# Substitutions in an antibody Fv directed at a Bacteroidota ACT domain-containing protein

Target sequence: MSSEGNRIVSAKWTTHKILSFLTRIRIMGIDKIGMFNEISNLISKELSINMRTINIEVHDGIFEGILDLYVHNTKDLNNLIMNLIKIKGIDSVRRIETIEG

Starting Fv: VH: EVKLQQSGAELVKPGASVKLSCTASGFSSSDHFMHWVKQRPGQGLEWIGRIFTLVGFTKYDPKFQGKATITVDMYSNIAYLRLTSLTSEDTAVYYCGRNDGVGTLSLWGAGTTVTVSS VL: DIELTQSPSSVPVTLGESVSISCRSSTSLLGSRANGEFYWFLQRPGQSPQLLIYYGSRRASGVSDRFSGSGSGTDFTLRISRVEAGDFGVYYCLQREDELDTFGSGTKLEIK

A model of the two together, with the target as the first chain:
């Protein structure tokens, strides 16, 4: 008898834990009408990435977003960054380190 | 701080190829655009193209399509410019540069001189 | 395609004077992010270029407030107040459109 075999019935939703890592990215560039909608649609609808927090500032037509996201691996993060940088007007998409105070 | 270190001067014959390098230190090059810029003796600046170093996404000025190829080694933080079918028109100083945050070309290398001599 | 014409092509300047350098684009950016697509650089003799102004009017880190950029549409201006010895060299504008960067023809600032 294999120990810890397929015990899927009662734990199905709780044992299929998808390992997610909290990642912070900063997006900067030139704001335009619909910029926020393009970013949020890409992340949530097209890529189905779970967002924890969104902080958006616009000053003199310059867009800055700080996003906390749950990603499964670096491949998914790189794919997100590639799709974001292709949005016209975005000049920088950078992973930034979480700093504890 | 980030510094860009460029490879040494090249003296090459017409028809040959050359590969120039630009090494970034201080930060990973995987999350930036690296640019290449040409300047012929006594002339102005000409933008060649750029690469987003994380995924190798490139864009070239049409004048350099087929002449220049920009690549990057993500593990070593080295960007490359390959020039083919060299002629006297390719004699120039070649600069690498990158953005730091928003905008473009906020940091520049010292340049690499390529001389094409028959 | 896009041409950036700078004027004047050269200008002799006495230390302490103020000067303006113009850059005109062959392509209008009306109704777009015109100021955010425009940059100014200084190349001092024997040196690599240095970014002065990005996004039309923002000064790069470490750049003196004697430098200011302005303009919109097809016409952009770099103003240099109280010219100092370190300001001499060639000034280039740059415009980004459709992810392509184009340098202007250059303006040489030289001592009178």

The site on this ACT domain-containing protein spans a helix (Asn78 to Lys86), strands bearing Met28, Ile30, Ile62 and Asp91 to Arg95, and adjoining loops. Numbering is sequential along each chain; binder residues are marked VH or VL, and unmarked residues are the target's. All structures and binding outcomes are model predictions, not assay measurements. Each mutant derives from, and is compared with, the current lead, initially the starting Fv.

## VH Phe33→Trp / VH Val102→Met / VL Arg58→Val

VH Phe33 rests on Ile85, VH Val102 on Met28, and VL Arg58 on Ile62 while hydrogen-bonding to the His59 backbone. With all three replaced, computed binding is essentially unchanged, and the lead stays. Tryptophan adds a bond to the Asp91 backbone and methionine retains Met28, but valine only grazes Ile62, so gains and losses may cancel.

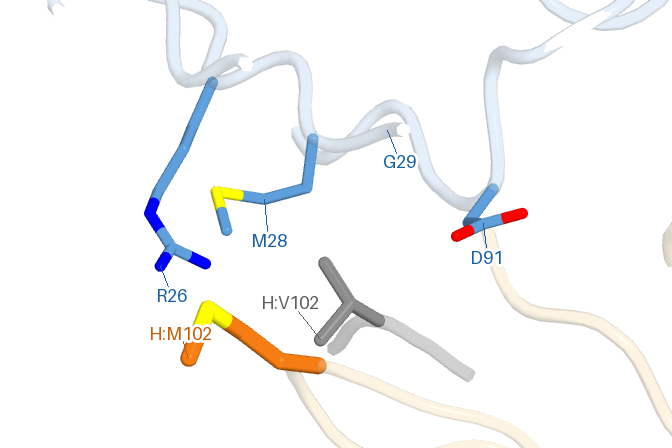
VH Val102→Met near Met28, with the old side chain gray, the new one orange and target residues blue. These views use one predicted model apiece and draw its polar contacts as dashes; the description keeps to bonds found in a majority of the models.

## VH Asp31→Tyr

Tyrosine replaces a CDR-H1 aspartate that forms a salt bridge with Arg94. Predicted affinity is lower. The mutant cannot be placed reliably, so blaming the lost charge is tentative.

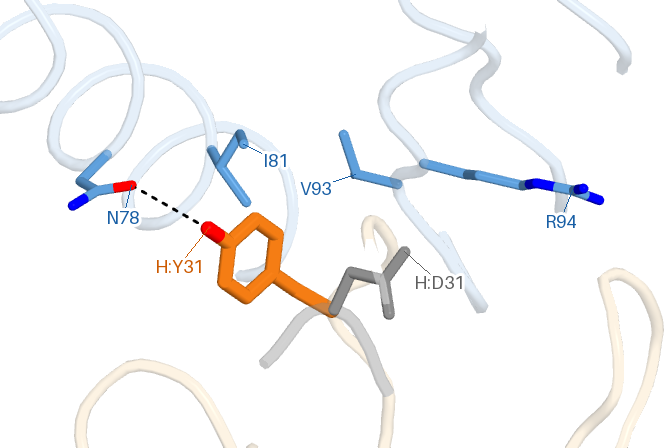
VH Asp31→Tyr near Ile81 and Arg94.

## VH Phe57→Tyr

This substitution adds a hydroxyl to a CDR-H2 ring lying against Lys86. The mutant is far superior by the score and becomes the current lead. Tyrosine also reaches Met82 and Ile85, and VH Asp31 gains a bond to the Arg95 backbone, suggesting better seating along the helix.

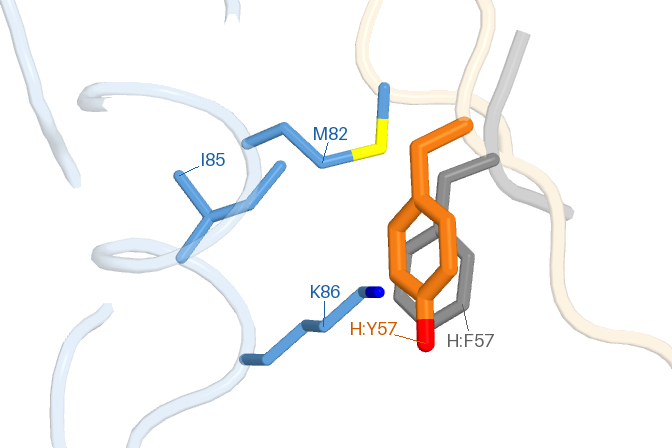
VH Phe57→Tyr beside Met82, Ile85 and Lys86.

## VL Tyr55→Phe

VL Tyr55, in CDR-L2, covers Gly29, Ile30, Ile62 and Asp91, hydrogen-bonding to Asp91 and the Ile30 backbone. Removing its hydroxyl is predicted to weaken binding. Phenylalanine keeps only the isoleucine contacts, so the hydrogen bonds probably matter.

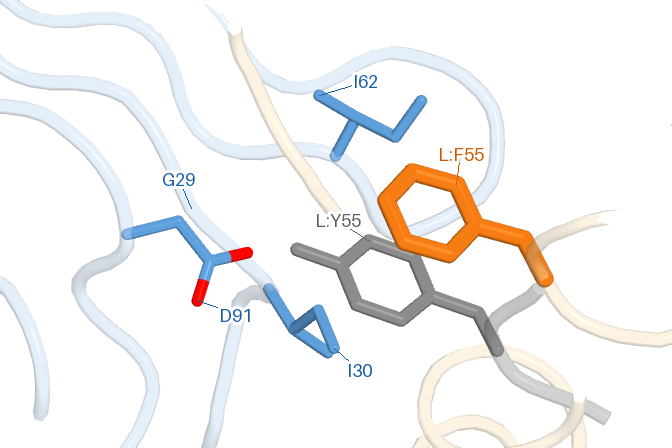
VL Tyr55→Phe among Gly29, Ile30, Ile62 and Asp91.

## VH Ser29→Tyr / VH Val55→Ser / VH Gly103→Tyr

VH Ser29 grazes Arg94, VH Val55 contacts Asn78 and Met82, and the VH Gly103 backbone bonds to Asp91. The predicted effect of replacing them is negative. Neither new tyrosine holds the target, serine keeps only Met82, and VH Tyr57 loses Met82 and Ile85. Any of these losses could contribute.

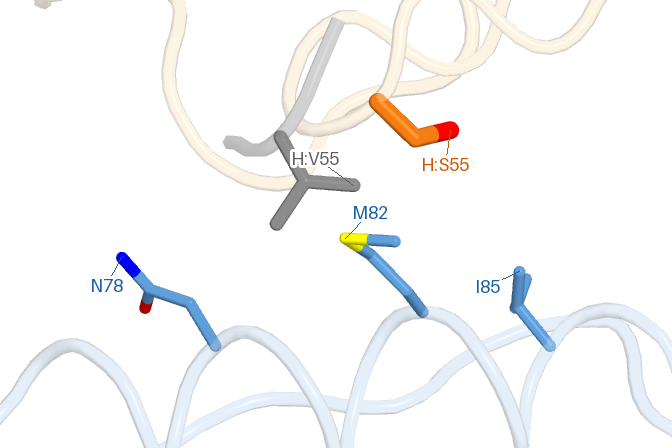
VH Val55→Ser beside Asn78, Met82 and Ile85.

## VH Ser29→Asp

Aspartate replaces the serine at the fringe of Arg94. Computed binding hardly moves, and the lead is retained. A salt bridge to Arg94 does form, perhaps adding little because VH Asp100 already pairs with that arginine.

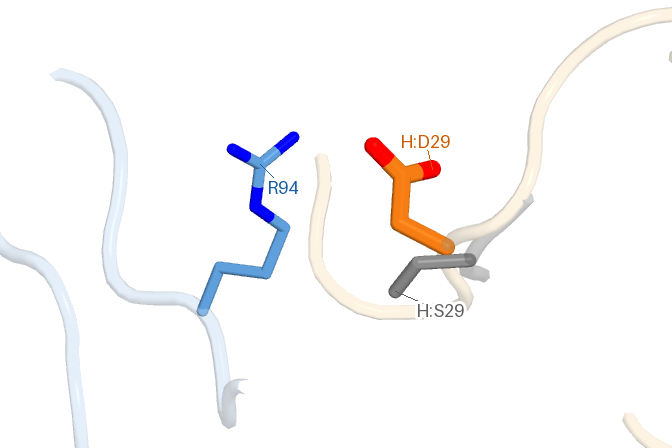
VH Ser29→Asp beside Arg94.

## VH Tyr57→Thr / VH Gly103→Ser / VL Tyr55→Phe

These substitutions alter the helix contact of VH Tyr57 and the Asp91 bonds of VH Gly103 and VL Tyr55. Predicted affinity is much lower. No dependable pose emerges, although disturbing both the helix and strand contacts is a plausible cause.

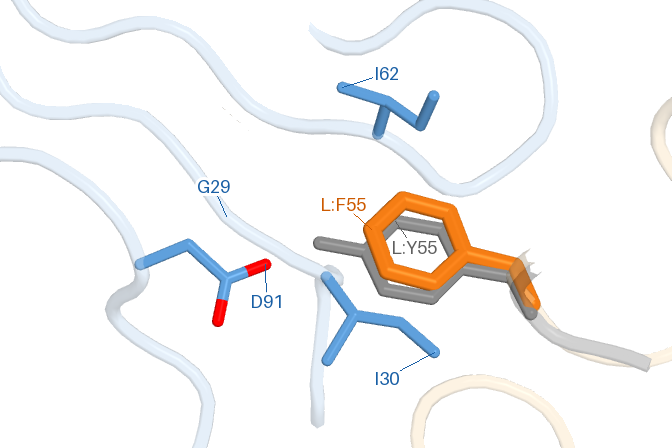
VL Tyr55→Phe near Ile30 and Asp91, with the mutant laid onto the earlier pose.

## VH Phe52→Tyr / VH Tyr57→Trp / VH Gly101→Asn

VH Phe52 lies on Ile81 and Ile85, VH Tyr57 spans Met82, Ile85 and Lys86, and VH Gly101 skims Asp91, Ser92 and Arg94. The mutant is inferior by the score. Tyrosine preserves the isoleucine contacts and asparagine bonds to Arg94, but tryptophan misses Met82. CDR-H3 also loses its Met28 contact and backbone bond to Asp91, possibly through reshaping of the loop.

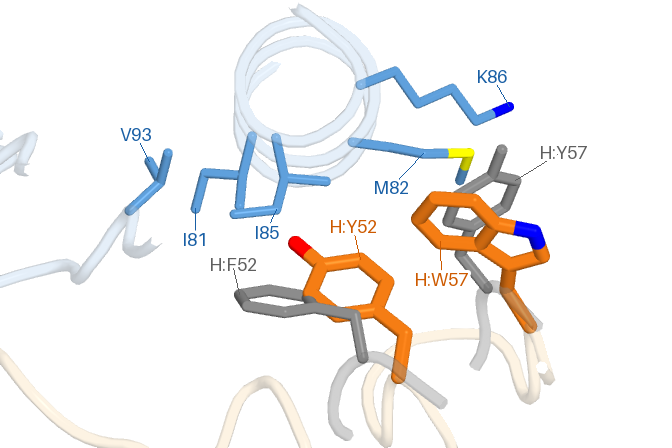
VH Phe52→Tyr / VH Tyr57→Trp near Ile81, Met82, Ile85 and Lys86.

## VL Leu30→Val

Valine shortens a CDR-L1 side chain that only brushes Lys88. The predicted effect is neutral, and the substitution is not kept. Valine makes no lasting contact, consistent with a peripheral position.

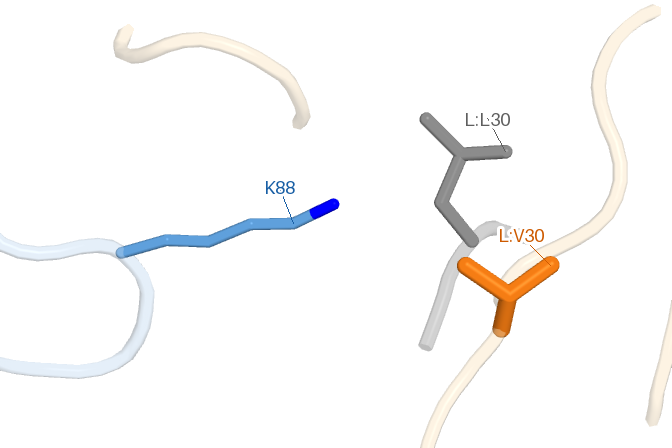
VL Leu30→Val near Lys88.

## VH Leu54→Ile

Here a CDR-H2 leucine resting on Ile81 becomes its isomer. Predicted affinity is about the same, so the lead stands. Isoleucine scarcely reaches Ile81, but VH Val55 picks up that contact and may compensate.

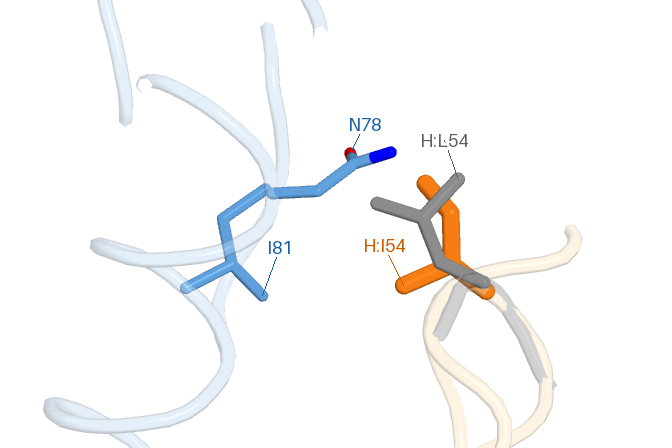
VH Leu54→Ile beside Asn78 and Ile81.

## VH Asp31→Asn

VH Asp31 now lies against Arg94 and bonds to the Arg95 backbone. With the neutral amide in its place, computed binding goes down. Asparagine retains Arg94 but loses the bond, suggesting that these arginines favor a carboxylate.

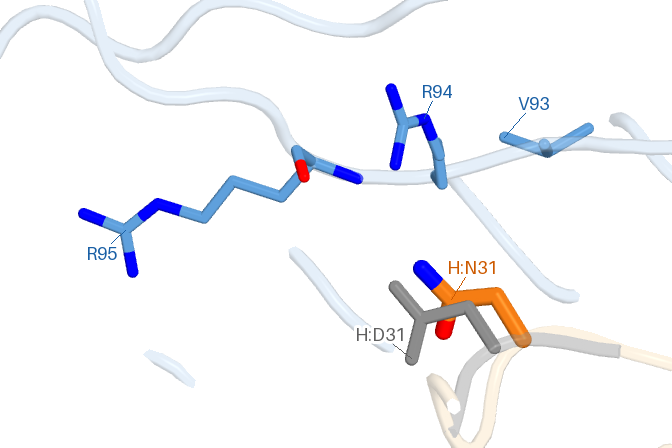
VH Asp31→Asn beside Val93, Arg94 and Arg95.

## VH His32→Glu / VH Gly56→Asp / VL Glu37→Arg

Neither VH residue has a steady target contact, while VL Glu37 sits near the similarly charged Asp91. Together the substitutions are predicted to strengthen binding, and all are carried forward. VL Arg37 pairs with Asp91, bonds to the Gly89 backbone and lies on Ile30; the new acids make no stable contact. Turning repulsion into attraction is the likeliest explanation, though the substitution is not tested alone.

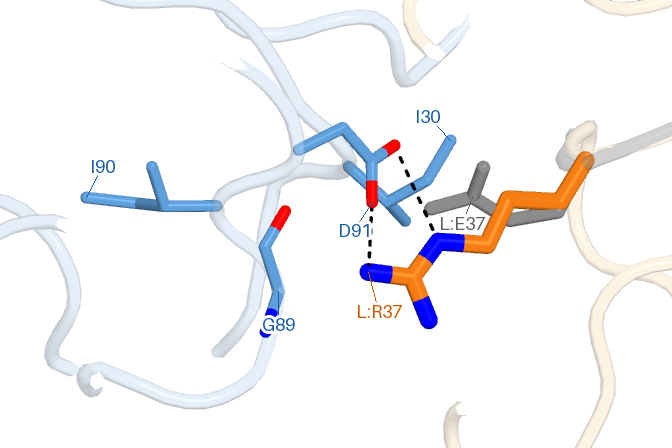
VL Glu37→Arg near Ile30, Gly89 and Asp91, with the old binder laid onto the new pose.

## VH Leu54→Thr

Threonine replaces a leucine that now contacts Asn78, Ile81 and Met82. Computed binding goes up, making this the current lead. Threonine merely brushes Asn78 and Arg95, while VH Val55 regains Asn78. These contacts do not readily explain the gain.

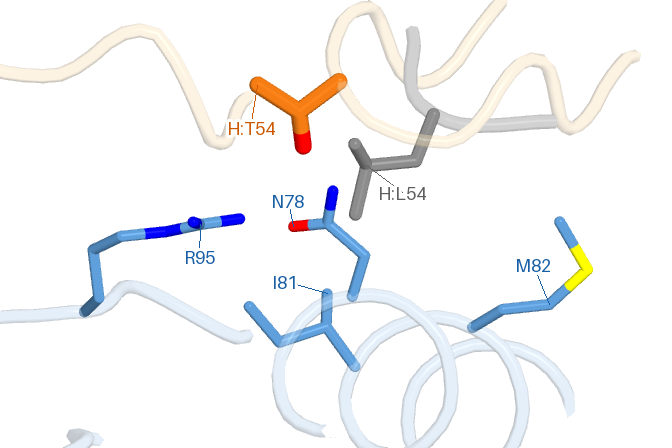
VH Leu54→Thr near Asn78, Ile81, Met82 and Arg95.

## VH Phe33→Lys / VH Thr54→Asp / VL Asn35→Glu

VH Phe33 covers Ile85, VH Thr54 grazes Asn78 and Arg95, and VL Asn35 bonds to the Asp60 backbone. The predicted effect of charging all three is strongly negative. Lysine bonds to the Asp91 backbone but leaves Ile85, the new aspartate's backbone bonds to Asn78, and glutamate disengages. VH Asp31 also loses Arg95. The new bonds apparently cannot offset these losses.

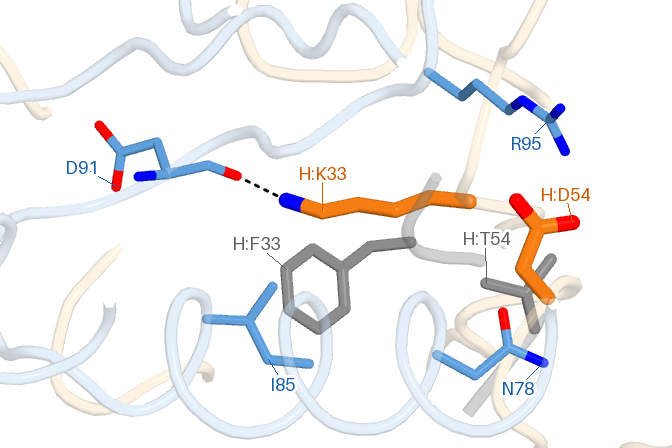
VH Phe33→Lys / VH Thr54→Asp near Asn78, Ile85, Asp91 and Arg95.

## VL Gly31→Glu / VL Asn35→Ile / VL Glu99→Asp

VL Gly31 has no steady contact, VL Asn35 bonds to the Asp60 backbone, and VL Glu99 skims Lys88. The mutant is superior by the score and takes over as the current lead. Isoleucine settles against Ile30, Gly61 and Ile62, whereas neither acid engages the target. Added nonpolar packing may account for the joint gain.

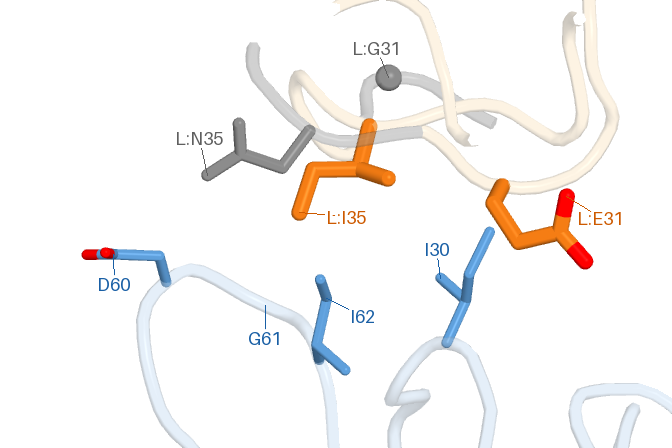
VL Asn35→Ile / VL Gly31→Glu near Ile30, Asp60, Gly61 and Ile62.

## VH Asp31→Tyr / VH Glu32→Ile / VL Arg37→Asn

The outgoing residues now form salt bridges with Arg95, Arg94 and Asp91, respectively. On their replacement, computed binding goes down sharply. The pose shifts, and tyrosine reaches Leu77, Asn78 and Ile81, but this seemingly cannot make up for the lost charge pairs.

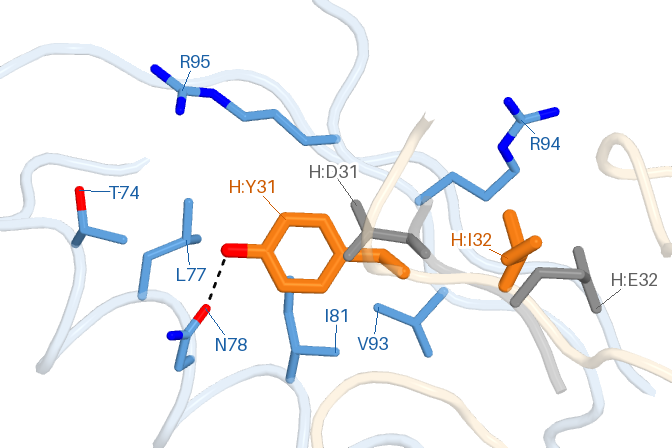
VH Asp31→Tyr / VH Glu32→Ile near Asn78, Ile81, Arg94 and Arg95.

## VH Asp31→Glu / VL Arg33→Ser / VL Arg37→Thr

VH Asp31 pairs with Arg95, VL Arg33 has no persistent contact, and VL Arg37 holds Ile30, Gly89 and Asp91. These substitutions are predicted to weaken binding greatly. In a shifted pose, glutamate preserves the Arg95 salt bridge while threonine retains only Ile30, making the loss of VL Arg37 the main suspect.

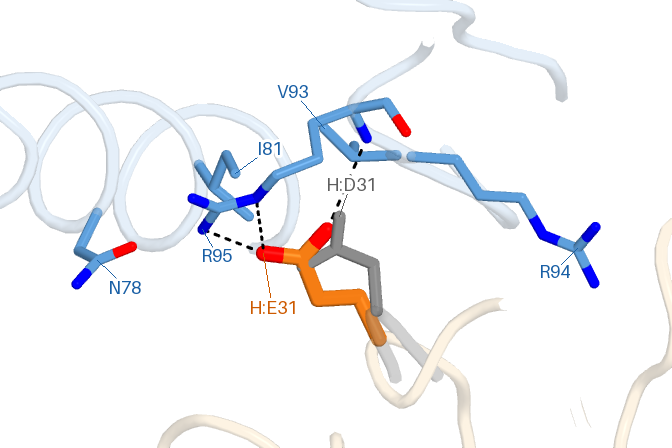
VH Asp31→Glu beside Arg94 and Arg95.

## VH Val102→Asp / VL Ile35→Arg / VL Tyr55→Phe

VH Val102 touches Met28, and both VL residues cover Ile30 and Ile62, with the tyrosine also bonding to Asp91. Predicted affinity is lower for the mutant. Aspartate gains a salt bridge with Arg26, but both new VL residues leave Ile30, the tyrosine's bond disappears, and VH Asp100 loses Arg94. These losses probably outweigh the gain.

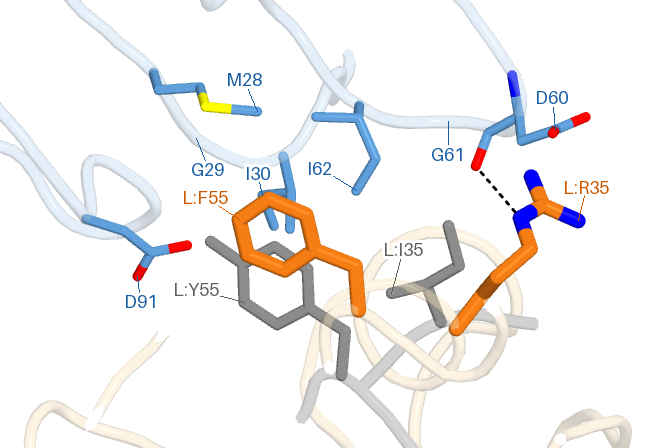
VL Tyr55→Phe / VL Ile35→Arg near Ile30, Asp60, Ile62 and Asp91.

## What the target asks of a binder

The best design carries VH His32→Glu / Leu54→Thr / Gly56→Asp / Phe57→Tyr and VL Gly31→Glu / Asn35→Ile / Glu37→Arg / Glu99→Asp. It is far superior to the start by the score, with a confidently modelled interface.

Final sequence: VH: EVKLQQSGAELVKPGASVKLSCTASGFSSSDEFMHWVKQRPGQGLEWIGRIFTTVDYTKYDPKFQGKATITVDMYSNIAYLRLTSLTSEDTAVYYCGRNDGVGTLSLWGAGTTVTVSS VL: DIELTQSPSSVPVTLGESVSISCRSSTSLLESRAIGRFYWFLQRPGQSPQLLIYYGSRRASGVSDRFSGSGSGTDFTLRISRVEAGDFGVYYCLQREDDLDTFGSGTKLEIK

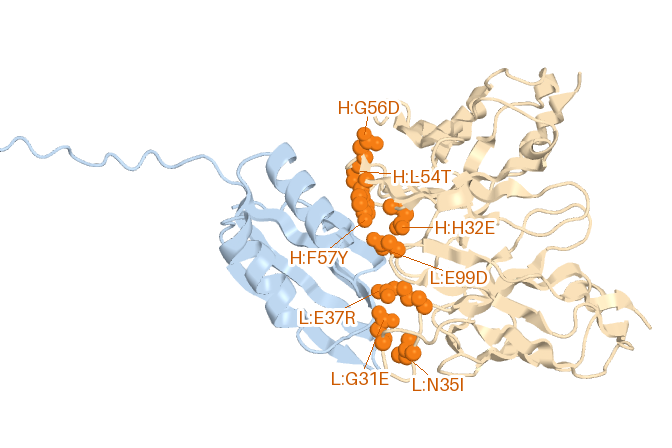
The final complex, with the target pale blue, the binder pale orange and substituted side chains as orange spheres.

Along the helix, the predictions favor aromatic rings at VH 33 and 52, tyrosine at VH 57 and valine at VH 55, with threonine preferred to leucine at VH 54. Arg94 and Arg95 suit carboxylates, supplied by VH Asp31, Glu32 and Asp100. Asp91 suits the positive charges of VL Arg37 and Arg96 and the hydroxyl of VL Tyr55, whose ring joins VL Ile35 over Ile30 and Ile62.

The predictions disfavor neutralizing VH Asp31 or removing the VL Tyr55 hydroxyl. Evidence from combined substitutions also argues against shortening VL Arg37 or placing charges on the nonpolar patches. An extra salt bridge or hydrogen bond does not by itself ensure higher predicted affinity.